# Designing a minibinder against an FeS cluster biogenesis protein

The site on this FeS cluster biogenesis domain-containing protein, from the Bacteroidota/Chlorobiota group, poses a mixed chemical problem. Its strands and neighboring helix present backbone groups, hydrophobic side chains and charges of both signs, and a binder must compensate for the water it strips from each polar group. All structures and binding effects here are computed rather than measured, and may be mistaken.

Target sequence: MNKFLPLEITSLALQEIKNIKQNKGIPAEYALRIGIRGGGCSASYLIGFDKPKPSDETYEIEDLQILIDKKHLMYLIDLQVDFEETSEGRGFTFTKKTK

Starting binder, 92 residues: MNYSEQLLKLLEEEFKKLKEKTKKKYNLKDKEIMIEPFYARFNAGKGTFAGFDFLNIESDNVNDEEYDEIREELYEAIEKAEKKFLELIKNQ

Each design mutates the binder that is the running best, initially the starting sequence.

Design 1. Against the running best, Arg71→Tyr is predicted to leave a poorer binder. Arg71, on the binder's second helix, forms a salt bridge with target Asp50, whereas the tyrosine variant cannot be placed reliably. A neutral ring cannot replace that charge pairing, which may matter at this stage. Arg71 stays.

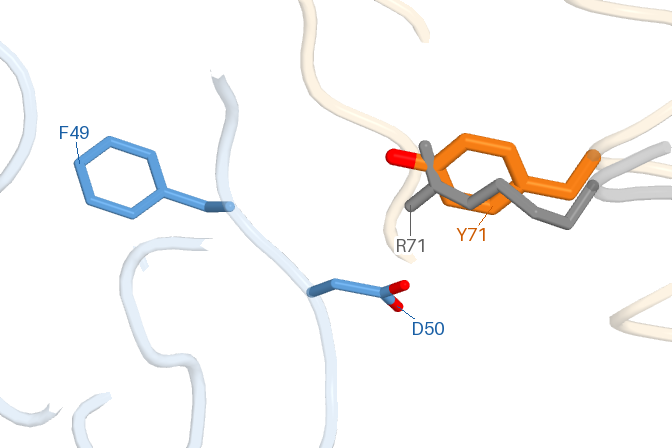
Arg71→Tyr, with the old side chain in gray, the new one in orange, and target Phe49 and Asp50 in blue. Only one of the repeated predictions is pictured each time, with dashes for its possible hydrogen bonds; the discussion ignores those that don't recur across predictions.

Design 2. With Ile57→Gln + Tyr75→Met, predicted binding stays roughly put. On the second helix, methionine rests against target Arg37 and Leu46 as tyrosine does, suggesting that either can cover this patch. Ile57, on the second strand, only grazes target Tyr30 and Lys51, and glutamine finds no lasting partner. Elsewhere, binder Glu36 gains a salt bridge to target Lys24, while binder Tyr39 loses its hydrogen bond to target Glu16. Neither mutation is kept.

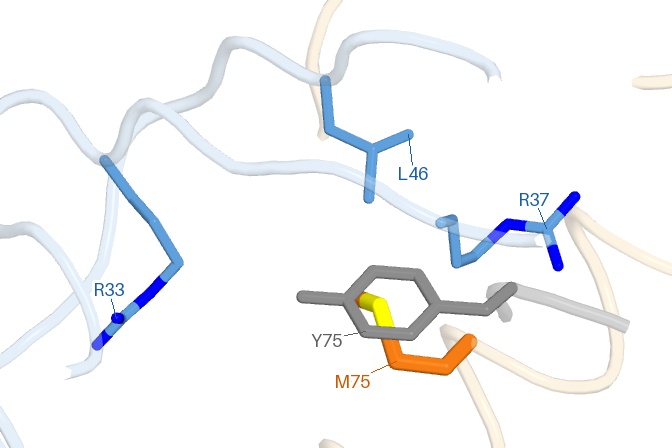
Tyr75→Met beside target Arg33, Arg37 and Leu46.

Design 3. Once Ala50→Leu is made, the modelled interaction is about as strong as in the running best. Alanine, on the second strand, touches target Phe94, and leucine also reaches target Tyr45, Ile47, Phe92 and Thr93. There is room for a larger hydrophobic group, but the contacts do not explain why filling it brings no gain. Ala50 stays.

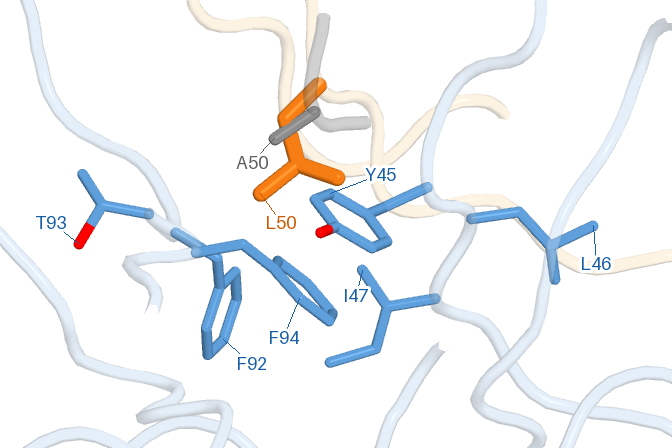
Ala50→Leu among target Tyr45, Ile47, Phe92 and Phe94.

Design 4. The short version for Asn2→Thr + Arg41→Leu: much worse predicted binding. Binder Asn2 lies in a loop against target Glu88. Arg41, on the first strand, pairs with target Glu84, hydrogen-bonds to the backbone of target Gly89 and lies across target Gly91 and Thr93. The variant has no dependable bound arrangement and is dropped. Leucine's lack of polar groups is a plausible cause, although the mutations are not separated.

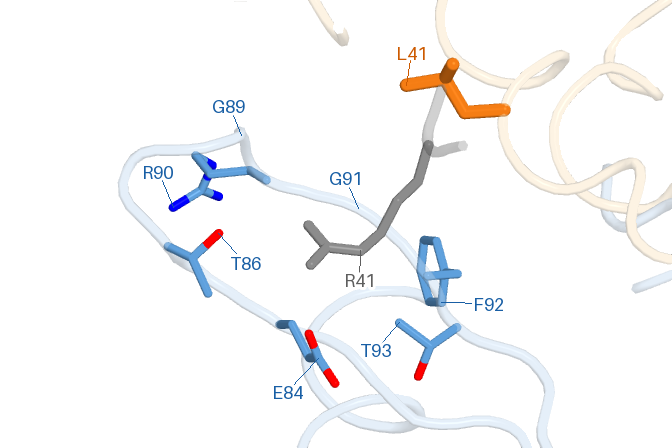
Arg41→Leu laid onto the earlier design's pose, near target Glu84, Gly89, Gly91 and Thr93.

Design 5. Versus the running best, the Ile57→Glu variant is predicted to bind about equally well. Like isoleucine, glutamate only brushes target Tyr30. The binder shifts, its Phe52 gaining a backbone hydrogen bond with target Phe49 while its Phe38 leaves target Lys24 and Ile26. Such gains and losses may cancel. Ile57 stays.

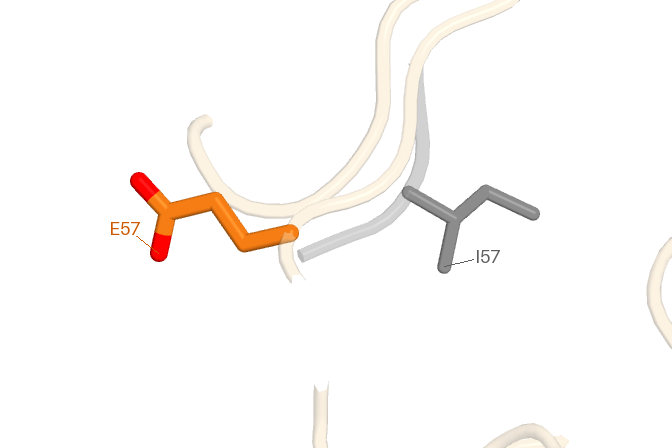
Ile57→Glu, with the old binder laid onto the new pose and no target residue close enough to draw.

Design 6. Against the running best, Ala40→Leu + Phe52→Ile is predicted to give a far poorer binder. Ala40, on the first strand, hardly reaches target Arg90, but Phe52, on the second, nestles among target Ile20, Leu32, Ile47, Gly48, Phe49 and Phe92. The variant's placement is uncertain. Isoleucine may fill this hydrophobic pocket less well than a broad ring, though added bulk at binder position 40 could also be responsible. Both mutations are discarded.

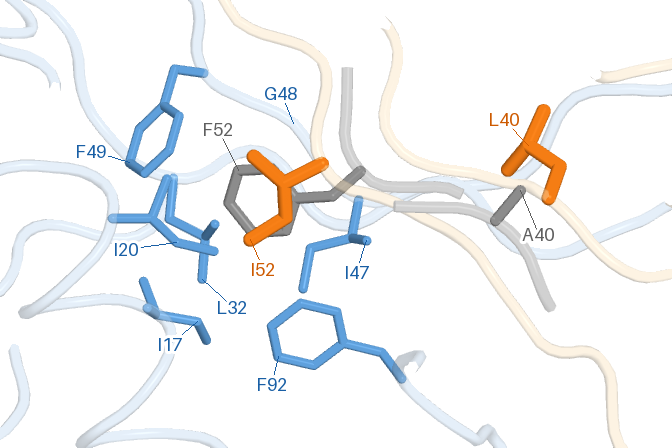
Ala40→Leu + Phe52→Ile with target Ile20, Leu32, Ile47, Phe49 and Phe92.

Design 7. With Arg71→Glu, computed binding goes down. An acid replaces the salt-bridge partner of target Asp50, and no trustworthy complex emerges. Together with design 1, this suggests that the starting interface relies on that pairing, and charge repulsion may add to the cost. Arg71 is retained.

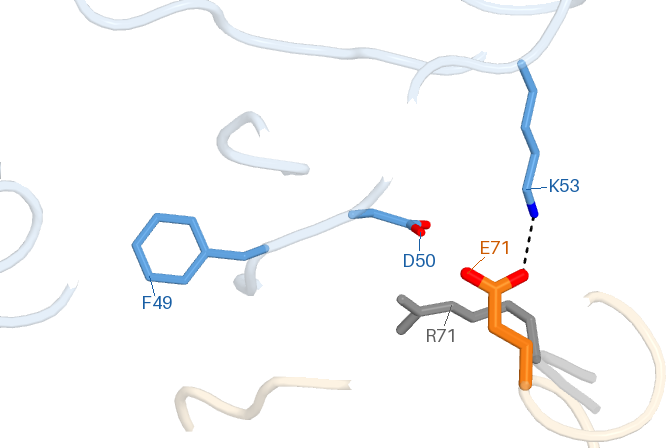
Arg71→Glu near target Phe49, Asp50 and Lys53.

Design 8. Once Thr48→Lys is made, the predicted interaction is essentially preserved. Threonine, on the second strand, skims target Ala43, and lysine skims target Cys41 and Ser42. None of these offers a negative charge, which may be why lysine adds little. Thr48 stays.

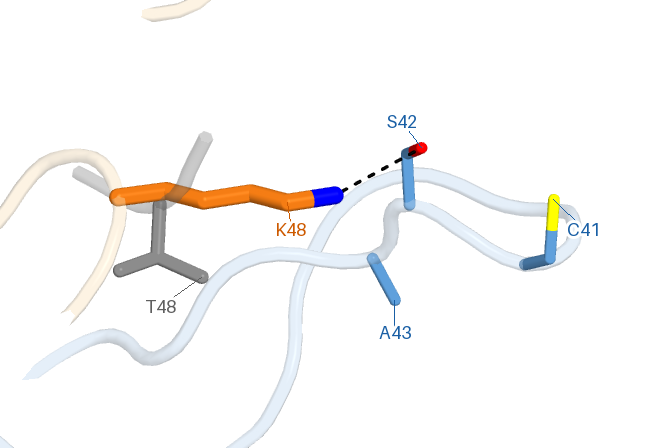
Thr48→Lys beside target Cys41, Ser42 and Ala43.

Design 9. The short version for Gly51→Val + Asn56→Val: far better predicted binding. Both sit on the second strand. Val51, like glycine, makes only glancing contact with target Tyr45 and Ile47. Val56 gives up asparagine's hydrogen bond to target Tyr30 but still leans on that ring and adds target Pro27. Binder Glu36 gains a salt bridge to target Lys24, and the backbone of binder Phe49 bonds to target Ser44. Valine's branched side chain favors strand geometry, so a steadier strand and better nonpolar contact may both contribute, with neither mutation earning sole credit. This becomes the running best.

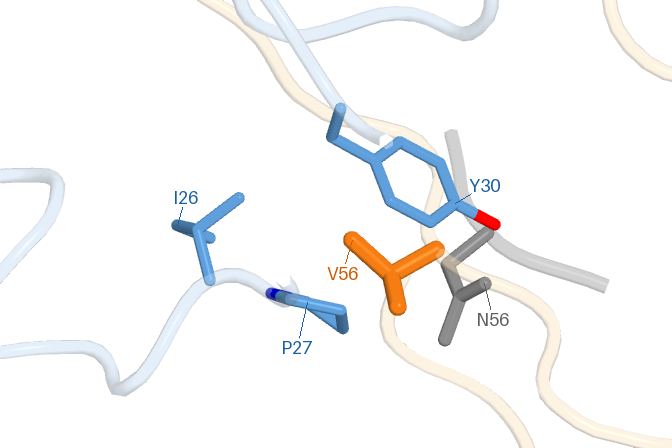
Asn56→Val beside target Ile26, Pro27 and Tyr30.

Design 10. Versus the running best, the Arg41→Gly variant is expected to be the weaker binder. Arginine here pairs with target Glu84, hydrogen-bonds to target Thr86 and Gly89, and lies along target Arg90, Gly91 and Thr93. Glycine holds none of these contacts. This lone mutation supports the inference that a long, positive side chain suits the position. Arg41 stays.

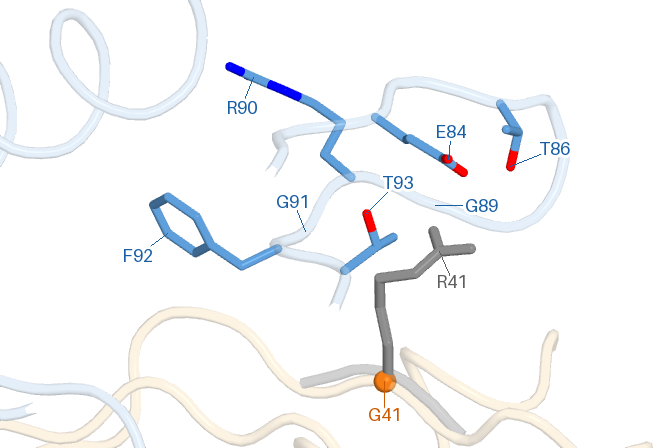
Arg41→Gly with target Glu84, Thr86, Gly89 and Thr93.

Design 11. Against the running best, Phe42→Ile is predicted to leave a poorer binder. Phe42, on the first strand, scarcely meets target Glu88, and isoleucine has no persistent contact. Binder Ser4 also loses its backbone hydrogen bond with target Glu88, so the ring may act indirectly by positioning the binder's first helix. Phe42 stays.

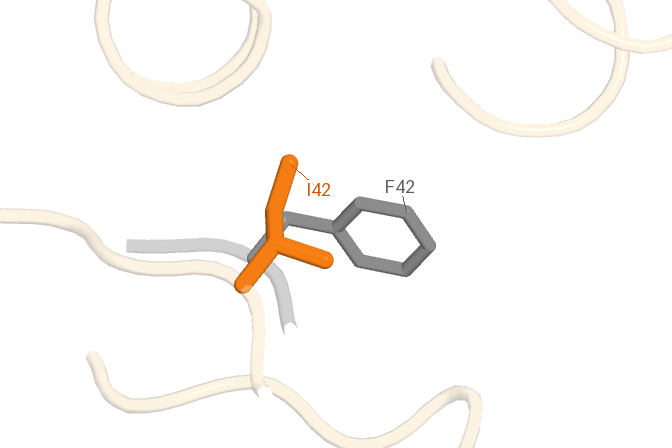
Phe42→Ile, with no target residue near enough to show.

Design 12. With Arg41→Lys + Ala50→Pro, predicted binding goes down. Lysine keeps the hydrogen bonds to target Thr86 and Gly89 but loses the salt bridge to target Glu84. Proline retains contact with target Phe94 and adds target Tyr45, yet it lacks a backbone NH and generally fits strands poorly. Binder Asn2 and Ser4 lose contacts with target Glu88 as well. Either mutation could be responsible, and neither is kept.

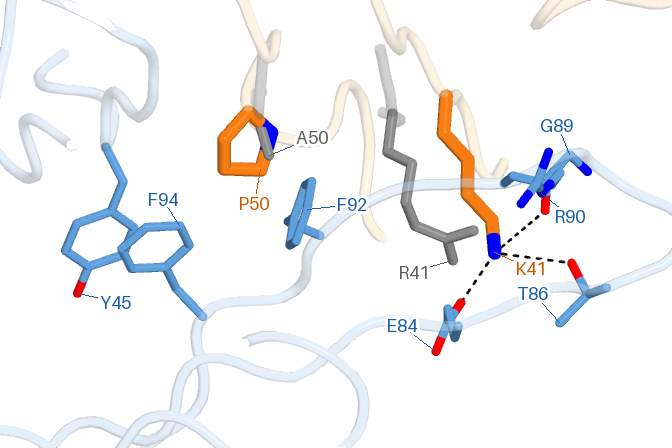
Arg41→Lys + Ala50→Pro with target Tyr45, Glu84, Thr86, Gly89 and Phe94.

Design 13. Once Phe54→Ile is made, the modelled interaction is strengthened. Phenylalanine, on the second strand, contacts target Lys24, Ile26 and Phe49, while isoleucine keeps only the lysine. Backbone pairing changes too: binder Phe49 bonds with target Ala43 and binder Val51 with target Tyr45, although binder Asp53 releases target Phe49. Isoleucine favors strands, and the adjusted pairing may outweigh the lost side-chain contact. This is the new running best.

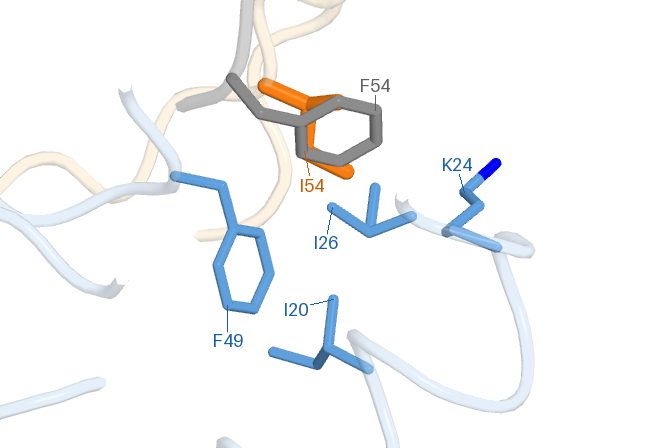
Phe54→Ile among target Ile20, Lys24, Ile26 and Phe49.

Design 14. The short version for Phe42→Tyr: no appreciable change in predicted binding. Neither ring makes lasting contact with the target. Read alongside design 11, this suggests that an aromatic shape serves the binder's own structure and that the hydroxyl adds little. Phe42 stays.

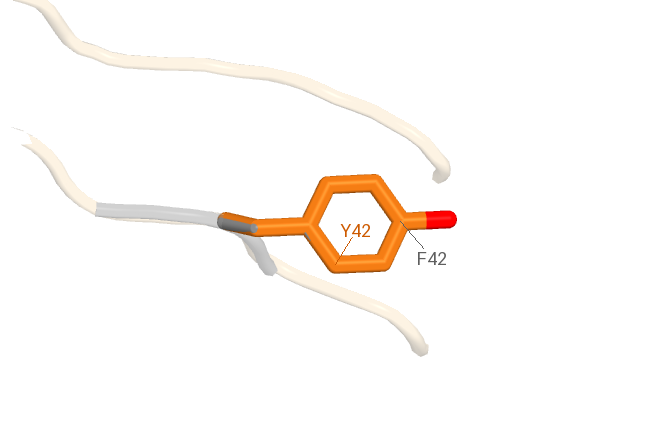
Phe42→Tyr, with no target residue within drawing range.

Design 15. Versus the running best, the Tyr39→Gly + Arg41→Phe variant is predicted to be the weaker binder. Tyr39, on the first strand, hydrogen-bonds to target Glu16 and Arg90 and fits against target Ile20, Phe83, Gly91 and Phe92. Glycine merely grazes target Arg90. Binder Phe41 touches target Gly89 and Thr93 but lacks arginine's polar bonds, and binder Phe49 loses its backbone pairing. Both mutations remove plausible anchors, so their costs cannot be apportioned. Neither is kept.

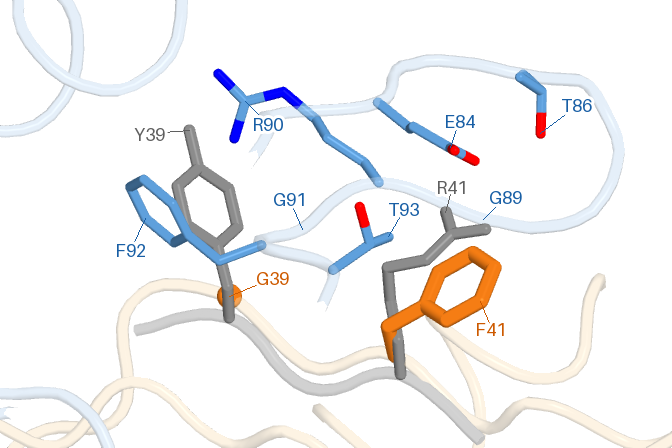
Tyr39→Gly + Arg41→Phe with target Glu84, Gly89, Arg90 and Thr93.

Design 16. Against the running best, Phe38→Val + Asp53→Tyr is predicted to give a better binder. Val38, on the first strand, keeps contact with target Ile20 but leaves target Lys24. On the second strand, Asp53 offers only backbone pairing with target Ile47. Tyr53 extends that pairing to target Phe49, lies over target Leu46, Ile47 and Gly48, and hydrogen-bonds to target Asp50. Binder Leu55 also pairs with target Phe49. A neutral hydrogen-bond donor plausibly suits this acidic neighborhood better than another acid, though the gain belongs to the two mutations together. Both are carried forward.

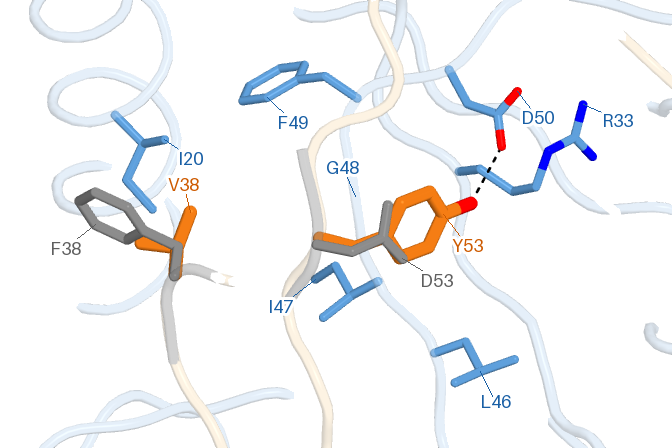
Phe38→Val + Asp53→Tyr with target Ile20, Leu46, Ile47, Phe49 and Asp50.

Design 17. With Glu36→Arg, computed binding stays about level. On the first strand, a salt bridge with target Lys24 gives way to neighboring positive charges. The contacts alone do not explain this tolerance, although flexible side chains and screening by water could soften the repulsion. Glu36 stays.

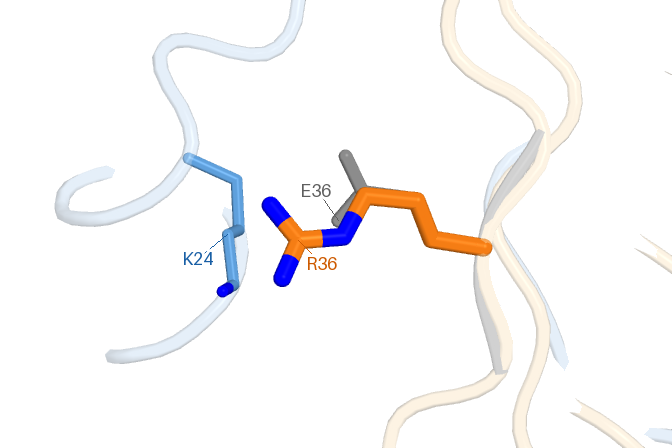
Glu36→Arg beside target Lys24.

Design 18. Once Arg41→Lys + Asp68→Glu is made, the predicted interaction is largely preserved. Lysine loses the hydrogen bond to target Gly89 but, unlike in design 12, keeps the salt bridge with target Glu84. On the second helix, either acid at position 68 only skirts target Lys53. Lysine thus seems an adequate substitute when the charge pairing survives. The running best is unchanged.

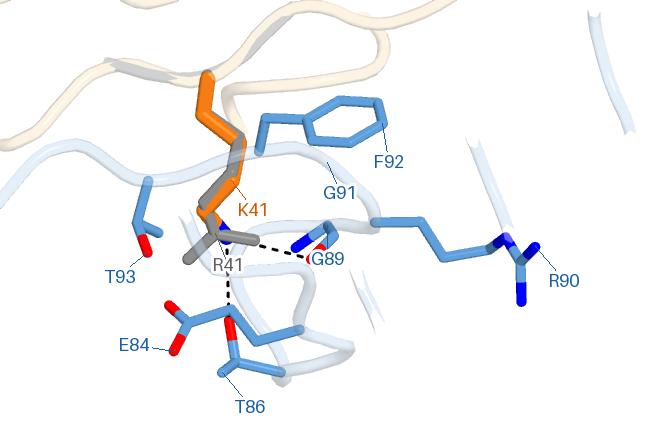
Arg41→Lys with target Glu84, Gly89, Arg90, Gly91 and Thr93.

Design 19. The short version for Arg71→Asp: little or no change expected in binding. Arginine now pairs with target Asp50 but also sits near the positive target residues Arg33 and Lys53. Aspartate reverses the compromise, pairing with target Lys53 while approaching target Asp50. That trade, or support from the remodelled strand, may explain why an acid is tolerated here but not in design 7. Arg71 stays.

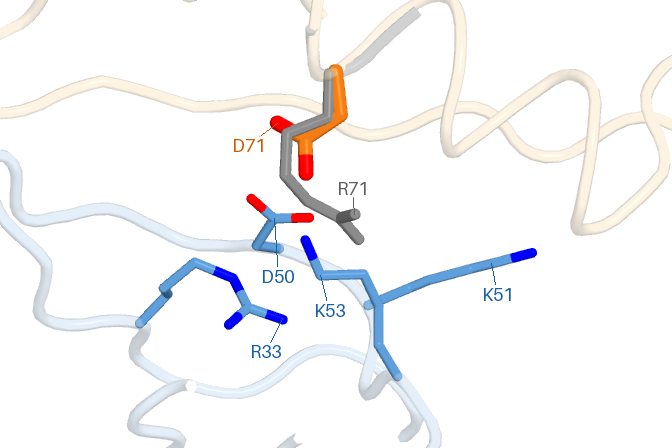
Arg71→Asp among target Arg33, Asp50, Lys51 and Lys53.

The overall best is design 16, which carries Phe38→Val + Gly51→Val + Asp53→Tyr + Phe54→Ile + Asn56→Val. It is predicted to bind far better than the start, and its interface is modelled with confidence.

Final sequence: MNYSEQLLKLLEEEFKKLKEKTKKKYNLKDKEIMIEPVYARFNAGKGTFAVFYILVIESDNVNDEEYDEIREELYEAIEKAEKKFLELIKNQ

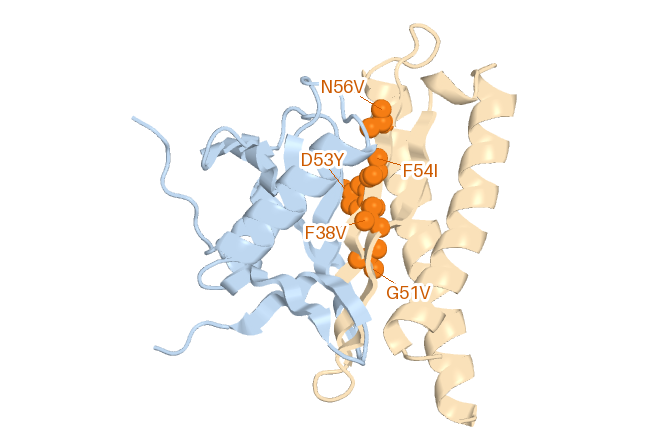
The final complex, with the target in pale blue, the binder in pale orange and side chains that differ from the start as orange spheres.

The predictions favor a binder whose second strand pairs, backbone to backbone, with target Ala43, Tyr45, Ile47 and Phe49. The preferred strand has branched hydrophobic residues at 51, 54 and 56, Phe52 in the hydrophobic pocket, and Tyr53 reaching target Asp50, though among these only position 54 is tested alone. On the binder's first strand, they favor Tyr39 against target Glu16 and Arg90, a long positive side chain at 41 that reaches target Glu84, and an aromatic ring at 42. Arginine is the safest choice at binder position 71, although aspartate is tolerated in the final setting.

The changes to avoid, by these predictions, are removing the charge at binder position 41 and replacing the ring at 42 with isoleucine. Paired mutations also cast suspicion on shrinking binder Tyr39 or Phe52 and on proline at 50. Leucine at 50 and the charge changes tried at 36, 48 and 57 bring no predicted benefit.